# Designing a nanobody against UPF0102 protein BUL40_00020

The target is the UPF0102 protein BUL40_00020, or possibly one domain of it. The binding site combines one face of a helix with a strand and the loop leading into it.

Target sequence: MGQHNEFGRQGEQLAVDFLNKKGYRILERNYRYLKAEIDILALKEDTLAVVEVKTRSSNYLQDILETVSSKKMKLLVAAADNYITNIDLDLDVRFDVITILKEKQGFKINHVENAFYHF

Starting nanobody: EVQLVESGGGLVQAGGSLRLSCAASGFTFASNEFGWYRQAPGKQRVVVASINTNGHAYYPDSVKGRFTISRDNAKNTVYLQMNSLKPEDTAVYYCAKYIVGDDFWIHWGQGTQVTVSS

Predicted structure:
């Protein structure tokens, strides 16, 4: 789930830059399939990371991973499968979260690999 | 107190070169990773170079081959050599320090303006 306001757009760009620095190749941003939107699709070796970017300010209280419904997860899996069909590669799909916390002079970035599991 | 002070920006003609410097203080320079980010008006701040503690550098395709990041541990200084400058390189350039631990942290300086005229 991505937000397209100024803070959300900057957070998504920071996530992209972070992934690039870590050796991922960014394949798509805001990939839509049916009712799902994947914030970032990134590839490293044989792993396709389906990344959800969450941005938050200081004193953040909510927007926790456990609020992702099983229906949303099924939609995200379907979107990832749709994308993979066009690549014709044998990739392992991993569902990740990147959280971005804004601070006065910078940002904190936390990358949680394998943050979701699919049914 | 962590401080990052950029310098070396200015006005340059397309095709020209500039060398940016980032003076760092308030932390152990040699054990940190650094980067350069830029922000054009109305755009997001994006990375244009990074360098790890071993001196290995990363560049996005938009600047690869034209920009070179380097570090001088003796002078606590990070450099960005910018060659073959284009008008689209016009931006405020920020030096960044990466803090790596349980969380990954980016700390920026105040920036230096680079303007590339056509």
């Amino acid at each position: 789930m991505g937000q397209h306001n100024e803070f959300g757009r900057q957070g998504e760009q920071l996530a992209v830059d972070f992934l690039n620095k870590k050796g991922y190749r960014i394949l798509e941003r805001n990939y839509r399939y049916l009712k799902a939107e994947i914030d970032i699709l990134a590839l490293k070796e044989d792993t396709l990371a389906v990344v959800e970017v969450k941005t938050r300010s200081s004193n953040y209280l909510q927007d926790i991973l456990e609020t992702v419904s099983s229906k949303k997860m099924k939609l995200l899996v379907a979107a990832a499968d749709n994308y993979i069909t066009n690549i014709d590669l044998d990739l392992d799909v991993r569902f990740d979260v990147i959280t971005i916390l804004k601070e006065k002079q910078g940002f904190k970035i936390n990358h949680v690999e394998n943050a979701f599991y699919h049914f | 107190e962590v401080q990052l002070v950029e310098s070396g920006g200015g006005l340059v003609q397309a095709g020209g070169s500039l060398r940016l410097s980032c003076a760092a203080s308030g932390f152990t320079f040699a054990s940190n990773e650094f980067g350069w980010y830029r922000q054009a008006p109305g755009k997001q701040r994006v990375v244009v170079a990074s360098i790890n503690t071993n001196g290995h550098a990363y560049y996005p395709d938009s600047v690869k081959g034209r920009f070179t990041i380097s570090r001088d541990n003796a002078k606590n200084t990070v450099y960005l050599q910018m060659n073959s400058l284009k008008p689209e390189d016009t931006a405020v350039y920020y030096c960044a320090k990466y803090i790596v631990g349980d969380d990954f942290w980016i700390h920026w300086g105040q920036g230096t303006q680079v303007t590339v005229s056509s």

All structures and outcomes here are computed, not measured: a model predicts each interface and scores it. Numbering runs sequentially along each chain, without an antibody scheme.

At the start, the binder's CDR3 pairs backbone to backbone with the target strand at F107 and I109. Binder framework residues lie along the target helix, where target K21 meets binder E33, S50 and Y98. Each round mutates the running best and is compared with it.

## CDR3 along the strand, CDR2 against the helix

What does W105D, in the binder's CDR3, do to the design? It ranks worse. The tryptophan lies across target E103, G106, F107 and K108, and with aspartate the binder cannot be placed reliably. A small acid probably cannot cover the same surface.

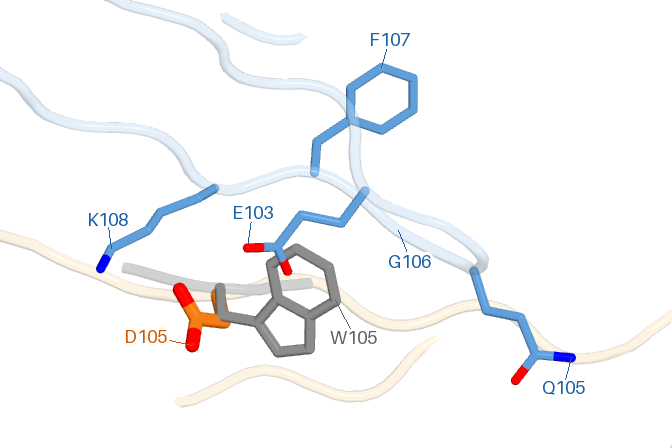
W105D near target E103, G106, F107 and K108, with the old side chain gray, the new one orange and target residues blue. Here and below, any dashes link polar atoms that lie close in one sampled model; a bond that most other predictions lack is treated as absent in the text.

How does S50E/W105E/I106T, spanning CDR2 and CDR3, compare? It is inferior by the score. Originally, binder S50 touches target K21, binder W105 covers the target's loop and strand, and binder I106 rests against target I109. The variant's pose is uncertain. Lost hydrophobic surface may matter, but no single mutation can be blamed.

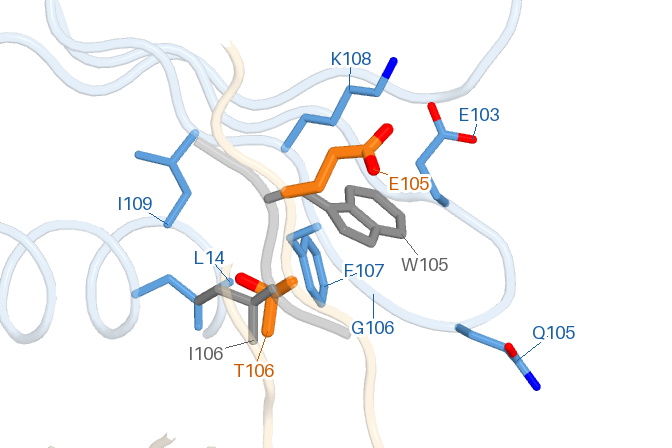
W105E/I106T laid onto the earlier design's pose, near target F107, K108 and I109.

What follows from F104I in CDR3? The design ranks worse. The phenylalanine sits against target F18 and I109 while its backbone hydrogen-bonds to that of I109. Isoleucine yields no dependable pose, suggesting that hydrophobicity alone is insufficient here.

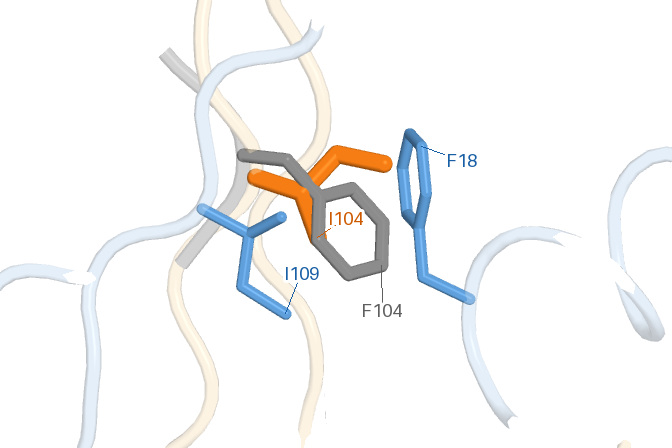
F104I beside target F18 and I109.

Where does the CDR3 combination Y98A/D102P/F104W rank? Worse than the start. Beforehand, binder Y98 leans on target K21, binder D102 grazes target N110, and binder F104 meets target F18 and I109. The new arrangement is unresolved, so the effects of losing a ring, stiffening the loop and enlarging another ring cannot be separated.

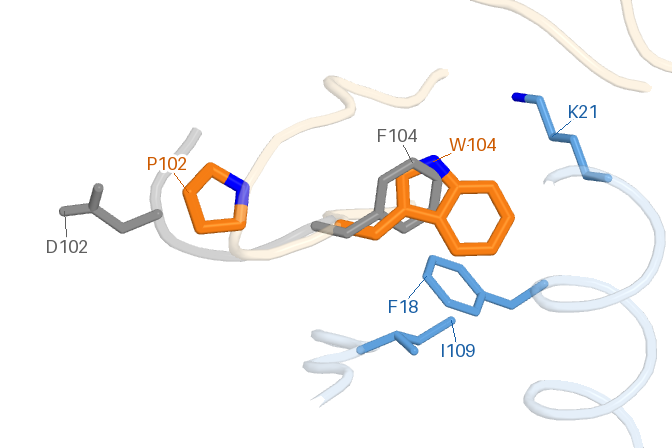
F104W/D102P with target F18, K21 and I109.

What happens with S50R in CDR2? It ranks about the same and is not kept. Arginine stays against target K21 and adds a hydrogen bond to target N20, but binder V47 loses its backbone hydrogen bond and packing with target D17. Gain and loss may cancel.

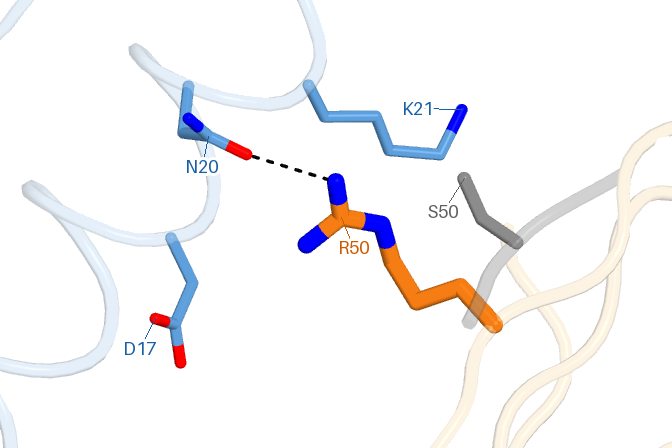
S50R among target D17, N20 and K21.

And S50W at the same position? This is inferior by the score. Serine's contact with target K21 gives way to an uncertain pose. Since long, flexible arginine is tolerated, the difficulty may be rigid bulk.

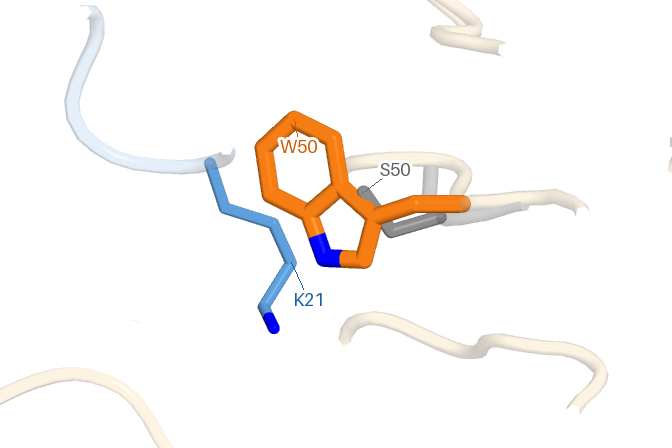
S50W next to target K21.

How does W105Y/I106V/H107G fare in CDR3? It ranks worse. All three side chains shrink: the tryptophan covering the target's loop and strand, the isoleucine against target I109, and the histidine hydrogen-bonded to target Q105. Reduced coverage is a plausible cause, though no trustworthy pose confirms it.

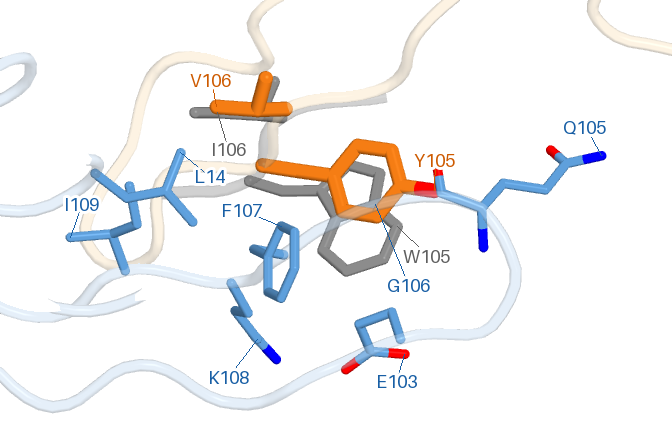
W105Y/I106V near target Q105, F107, K108 and I109.

What does F104L do in CDR3? It ranks worse, leaving the start as the running best. The ring's contacts with target F18 and I109 give way to an unreliable placement. As with isoleucine, a branched aliphatic group seems a poor substitute for a flat ring.

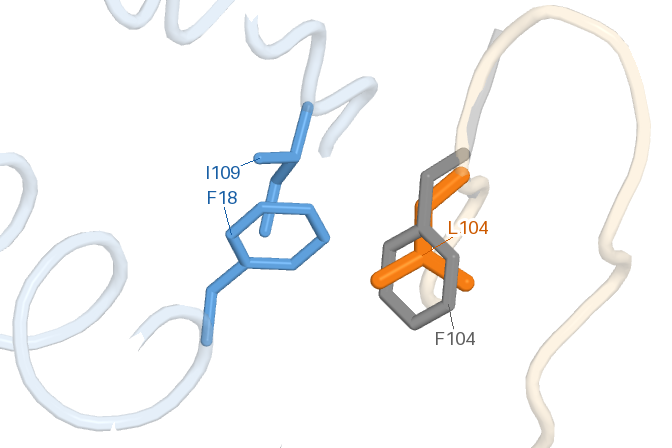
F104L beside target F18 and I109.

What does F104Y do at that position? It ranks far better and becomes the running best. Tyrosine preserves the packing against target F18 and I109 and the backbone bond to I109, while adding a hydrogen bond to target K21. The likely explanation is that the same ring still bridges helix and strand, now with a hydroxyl that reaches the lysine's amino group.

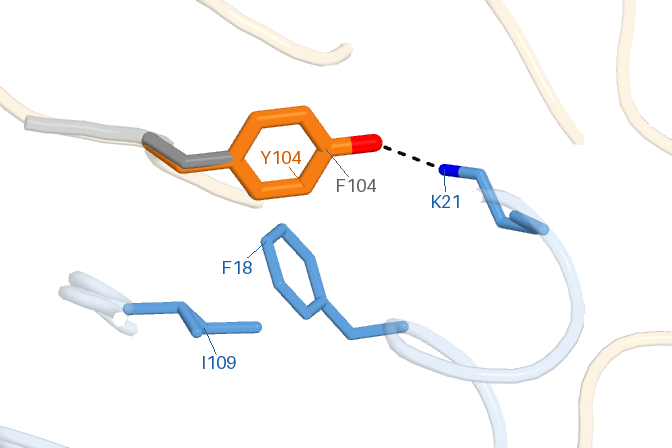
F104Y with target F18, K21 and I109.

Does D103T, next door in CDR3, change the ranking? It stays about level, and aspartate is retained. Both side chains lie against target K108, so a negative charge appears dispensable here despite the nearby lysine.

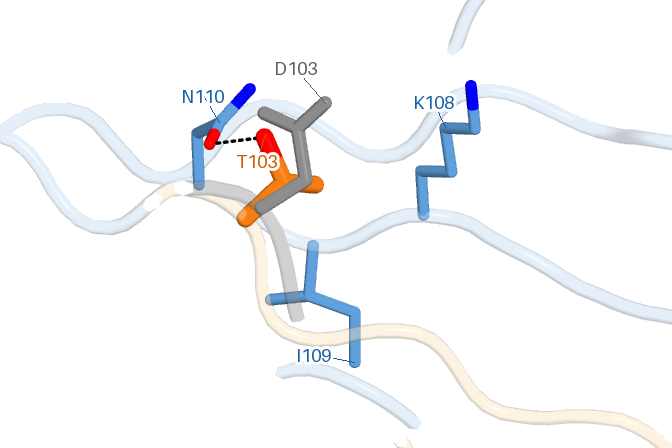
D103T alongside target K108, I109 and N110.

What comes of Y98W/W105K/H107T in CDR3? It is far inferior by the score. In the running best, these positions respectively touch target K21, touch target K108, and skim target Q105 and G106. The variant cannot be placed with confidence. Repulsion between the new lysine and target K108 is possible, but this round does not isolate it.

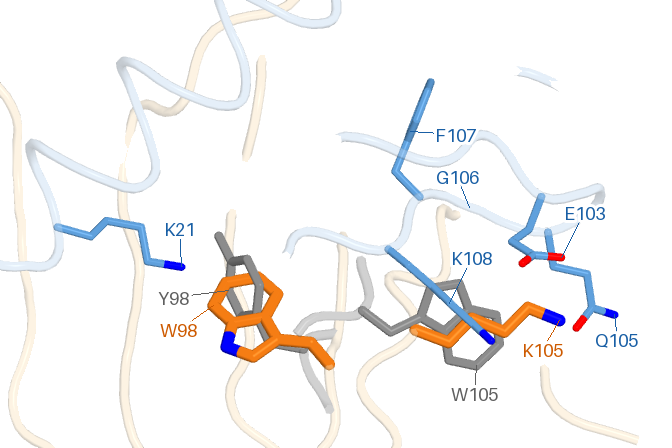
W105K/Y98W laid onto the earlier design's pose, near target K21, F107 and K108.

How does the CDR3 isomer swap I106L turn out? It ranks worse. The backbone bond to target F107 survives, but the side chain loses contact with target I109, and binder Y104 switches its hydrogen bond from target K21 to K22. Branching at this position may influence how the tyrosine sits.

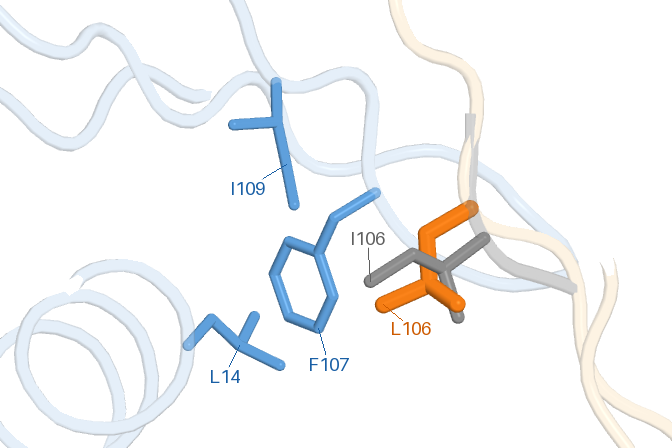
I106L among target L14, F107 and I109.

## CDR1 and the flanks of CDR3

What is the effect of F34M in CDR1? The design ranks better, and the mutation is carried forward. Neither residue touches the target consistently, so the contacts do not explain the gain.

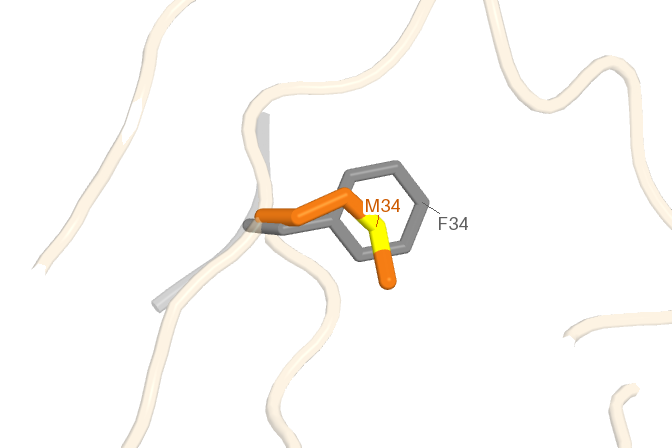
F34M, with no target residue close enough to be drawn.

Where does Y98I/I99E/H107Q, in CDR3, leave the design? It is superior by the score and becomes the running best. Binder Q107 lies against and hydrogen-bonds to target Q105, which histidine only brushes. Isoleucine gives up the tyrosine's hydrogen bond and most of its contact with target K21, while binder position 99 makes no lasting contact either way.

Elsewhere, binder S50 gains a hydrogen bond to target K21, and the backbones of binder V2 and D102 bond to target Q105 and N110, respectively. Binder D103 loses a salt bridge with target K108. The new bonds may outweigh the losses, but credit belongs to the three mutations together.

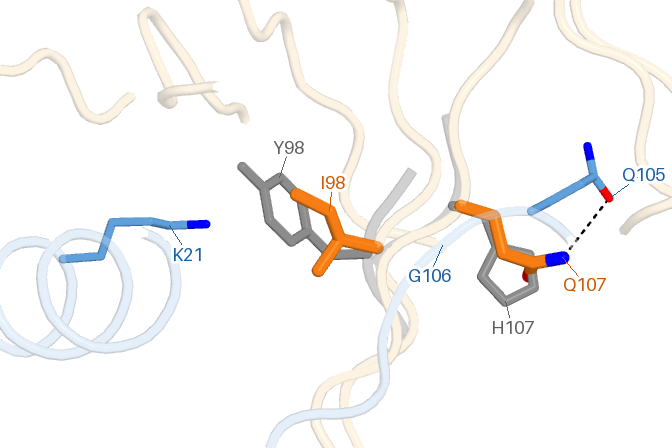
H107Q/Y98I with target K21, Q105 and G106.

How does D102N/I106N/Q107T, also in CDR3, perform? It ranks far worse, with no reliable pose. The replaced residues hydrogen-bond to target N110, F107 and Q105, the first two through their backbones. Polar asparagine may suit the hydrophobic surroundings of binder position 106 poorly, and threonine may be too short to replace glutamine, but neither is tested alone.

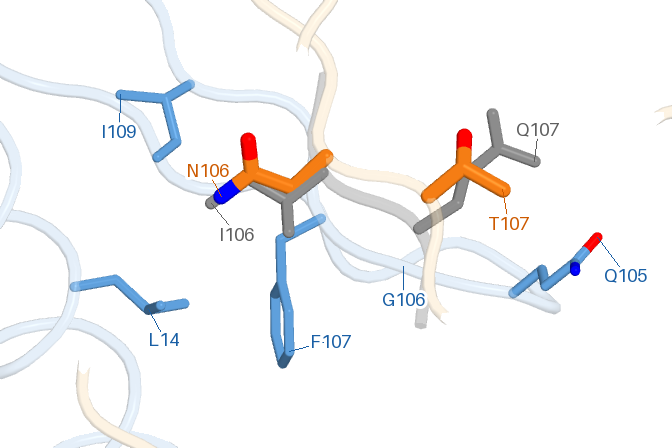
I106N/Q107T near target L14, Q105, F107 and I109.

## Around target K21 and Q105

What does Y58W bring to CDR2? The ranking is essentially unchanged, so tyrosine stays. Either ring rests against target N20 and K21, and the larger one apparently finds nothing more to use.

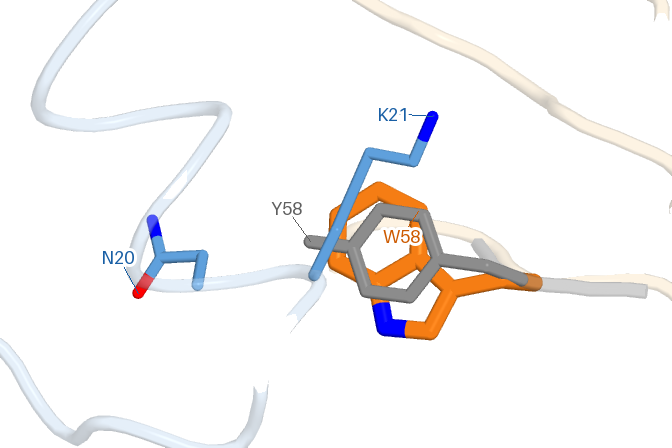
Y58W beside target N20 and K21.

What is the result of D103S/Y104M/Q107N in CDR3? It is far inferior by the score. Serine keeps the hydrogen bond to target N110 and touches target K108. Methionine still meets target F18 and I109 but loses the bond to K21, and the shorter asparagine only grazes target Q105 and G106.

Hydrogen bonds from binder Q44 to target Q10 and from binder D102 to target N110 also disappear. Extra packing by binder W105 and I106 seemingly cannot offset these polar losses.

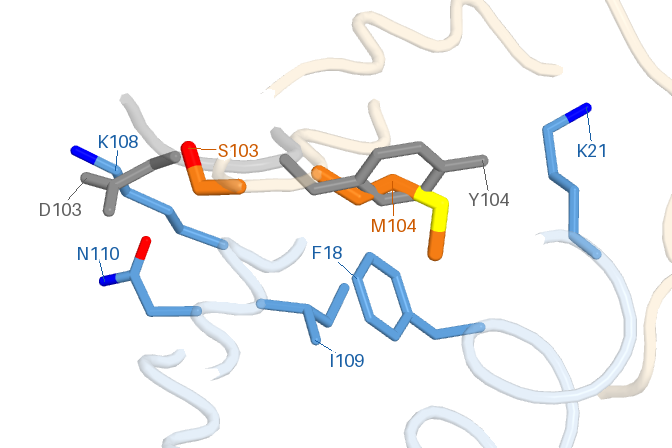
Y104M/D103S with target F18, K21, K108, I109 and N110.

How does Y104W alone compare in CDR3? It ranks worse. Tryptophan keeps the backbone bond to target I109, but its ring lies against target F18, K21 and K22, giving up the I109 packing and the K21 hydrogen bond. Binder D103 and I106 gain packing, while binder Q44 loses its bond to target Q10. The larger ring probably cannot position a polar group as tyrosine does.

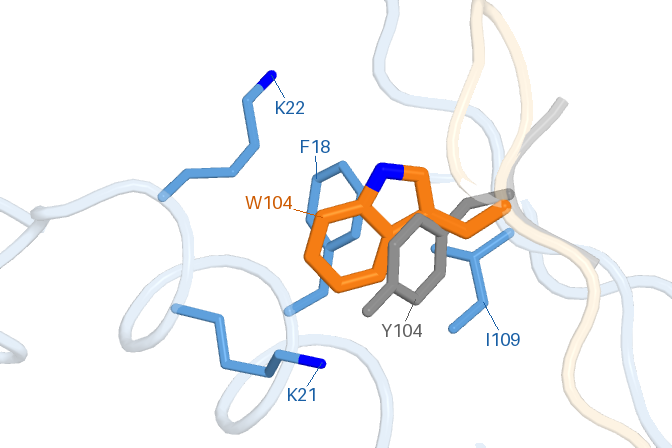
Y104W among target F18, K21, K22 and I109.

What about S50T/I98M/Q107L, across CDR2 and CDR3? It is inferior by the score. Threonine still touches target K21 and leucine still touches target Q105, but both hydrogen bonds vanish, as does the one from binder V2 to target Q105. Methionine loses isoleucine's faint contact with target K21. Although binder W105 gains contact with target E103, the missing bonds plausibly matter more.

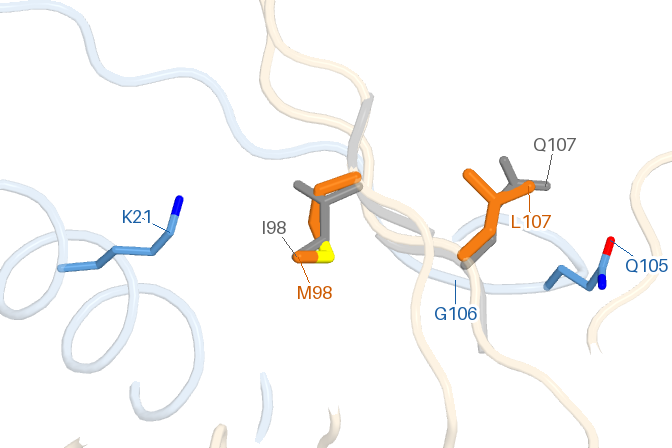
Q107L/I98M near target K21, Q105 and G106.

## The whole interface

The overall best design carries F34M/Y98I/I99E/F104Y/H107Q. It ranks far better than the start, and its interface is predicted with confidence.

Final nanobody: EVQLVESGGGLVQAGGSLRLSCAASGFTFASNEMGWYRQAPGKQRVVVASINTNGHAYYPDSVKGRFTISRDNAKNTVYLQMNSLKPEDTAVYYCAKIEVGDDYWIQWGQGTQVTVSS

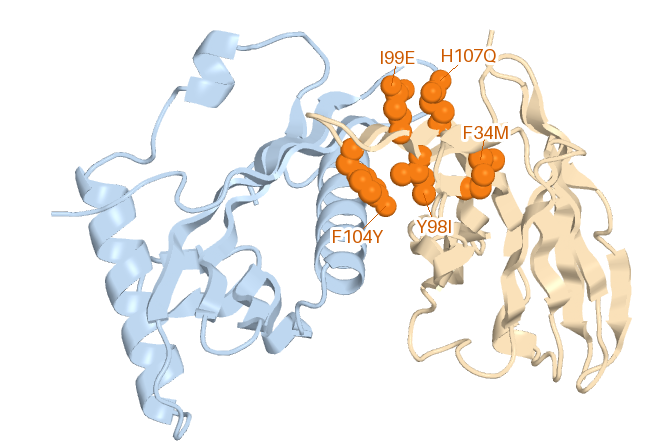
The final complex, with the target pale blue, the binder pale orange and side chains that differ from the start as orange spheres.

The predictions favor a binder whose Y104, I106 and W108 pair their backbones with target I109, F107 and Q105. The clearest side-chain preference is tyrosine at binder position 104, with its ring against target F18 and I109 and a hydrogen bond to K21. They also favor keeping the binder's broad W105 and beta-branched I106. Binder Q107 offers a hydrogen bond to target Q105, though its benefit appears only alongside binder I98 and E99. Binder M34 helps for reasons the contacts leave open.

Along the helix, the favored design meets target K21 with a salt bridge from binder E33 and a hydrogen bond from binder S50, while tyrosine or tryptophan serves at binder position 58. Binder Q44 to V47 contact the helix too, but are never varied.

The predictions argue against aliphatic residues or tryptophan at binder position 104, aspartate at 105, leucine at 106 and tryptophan at 50. They also disfavor combinations that trade the hydrogen bonds around target K21 and Q105 for packing alone.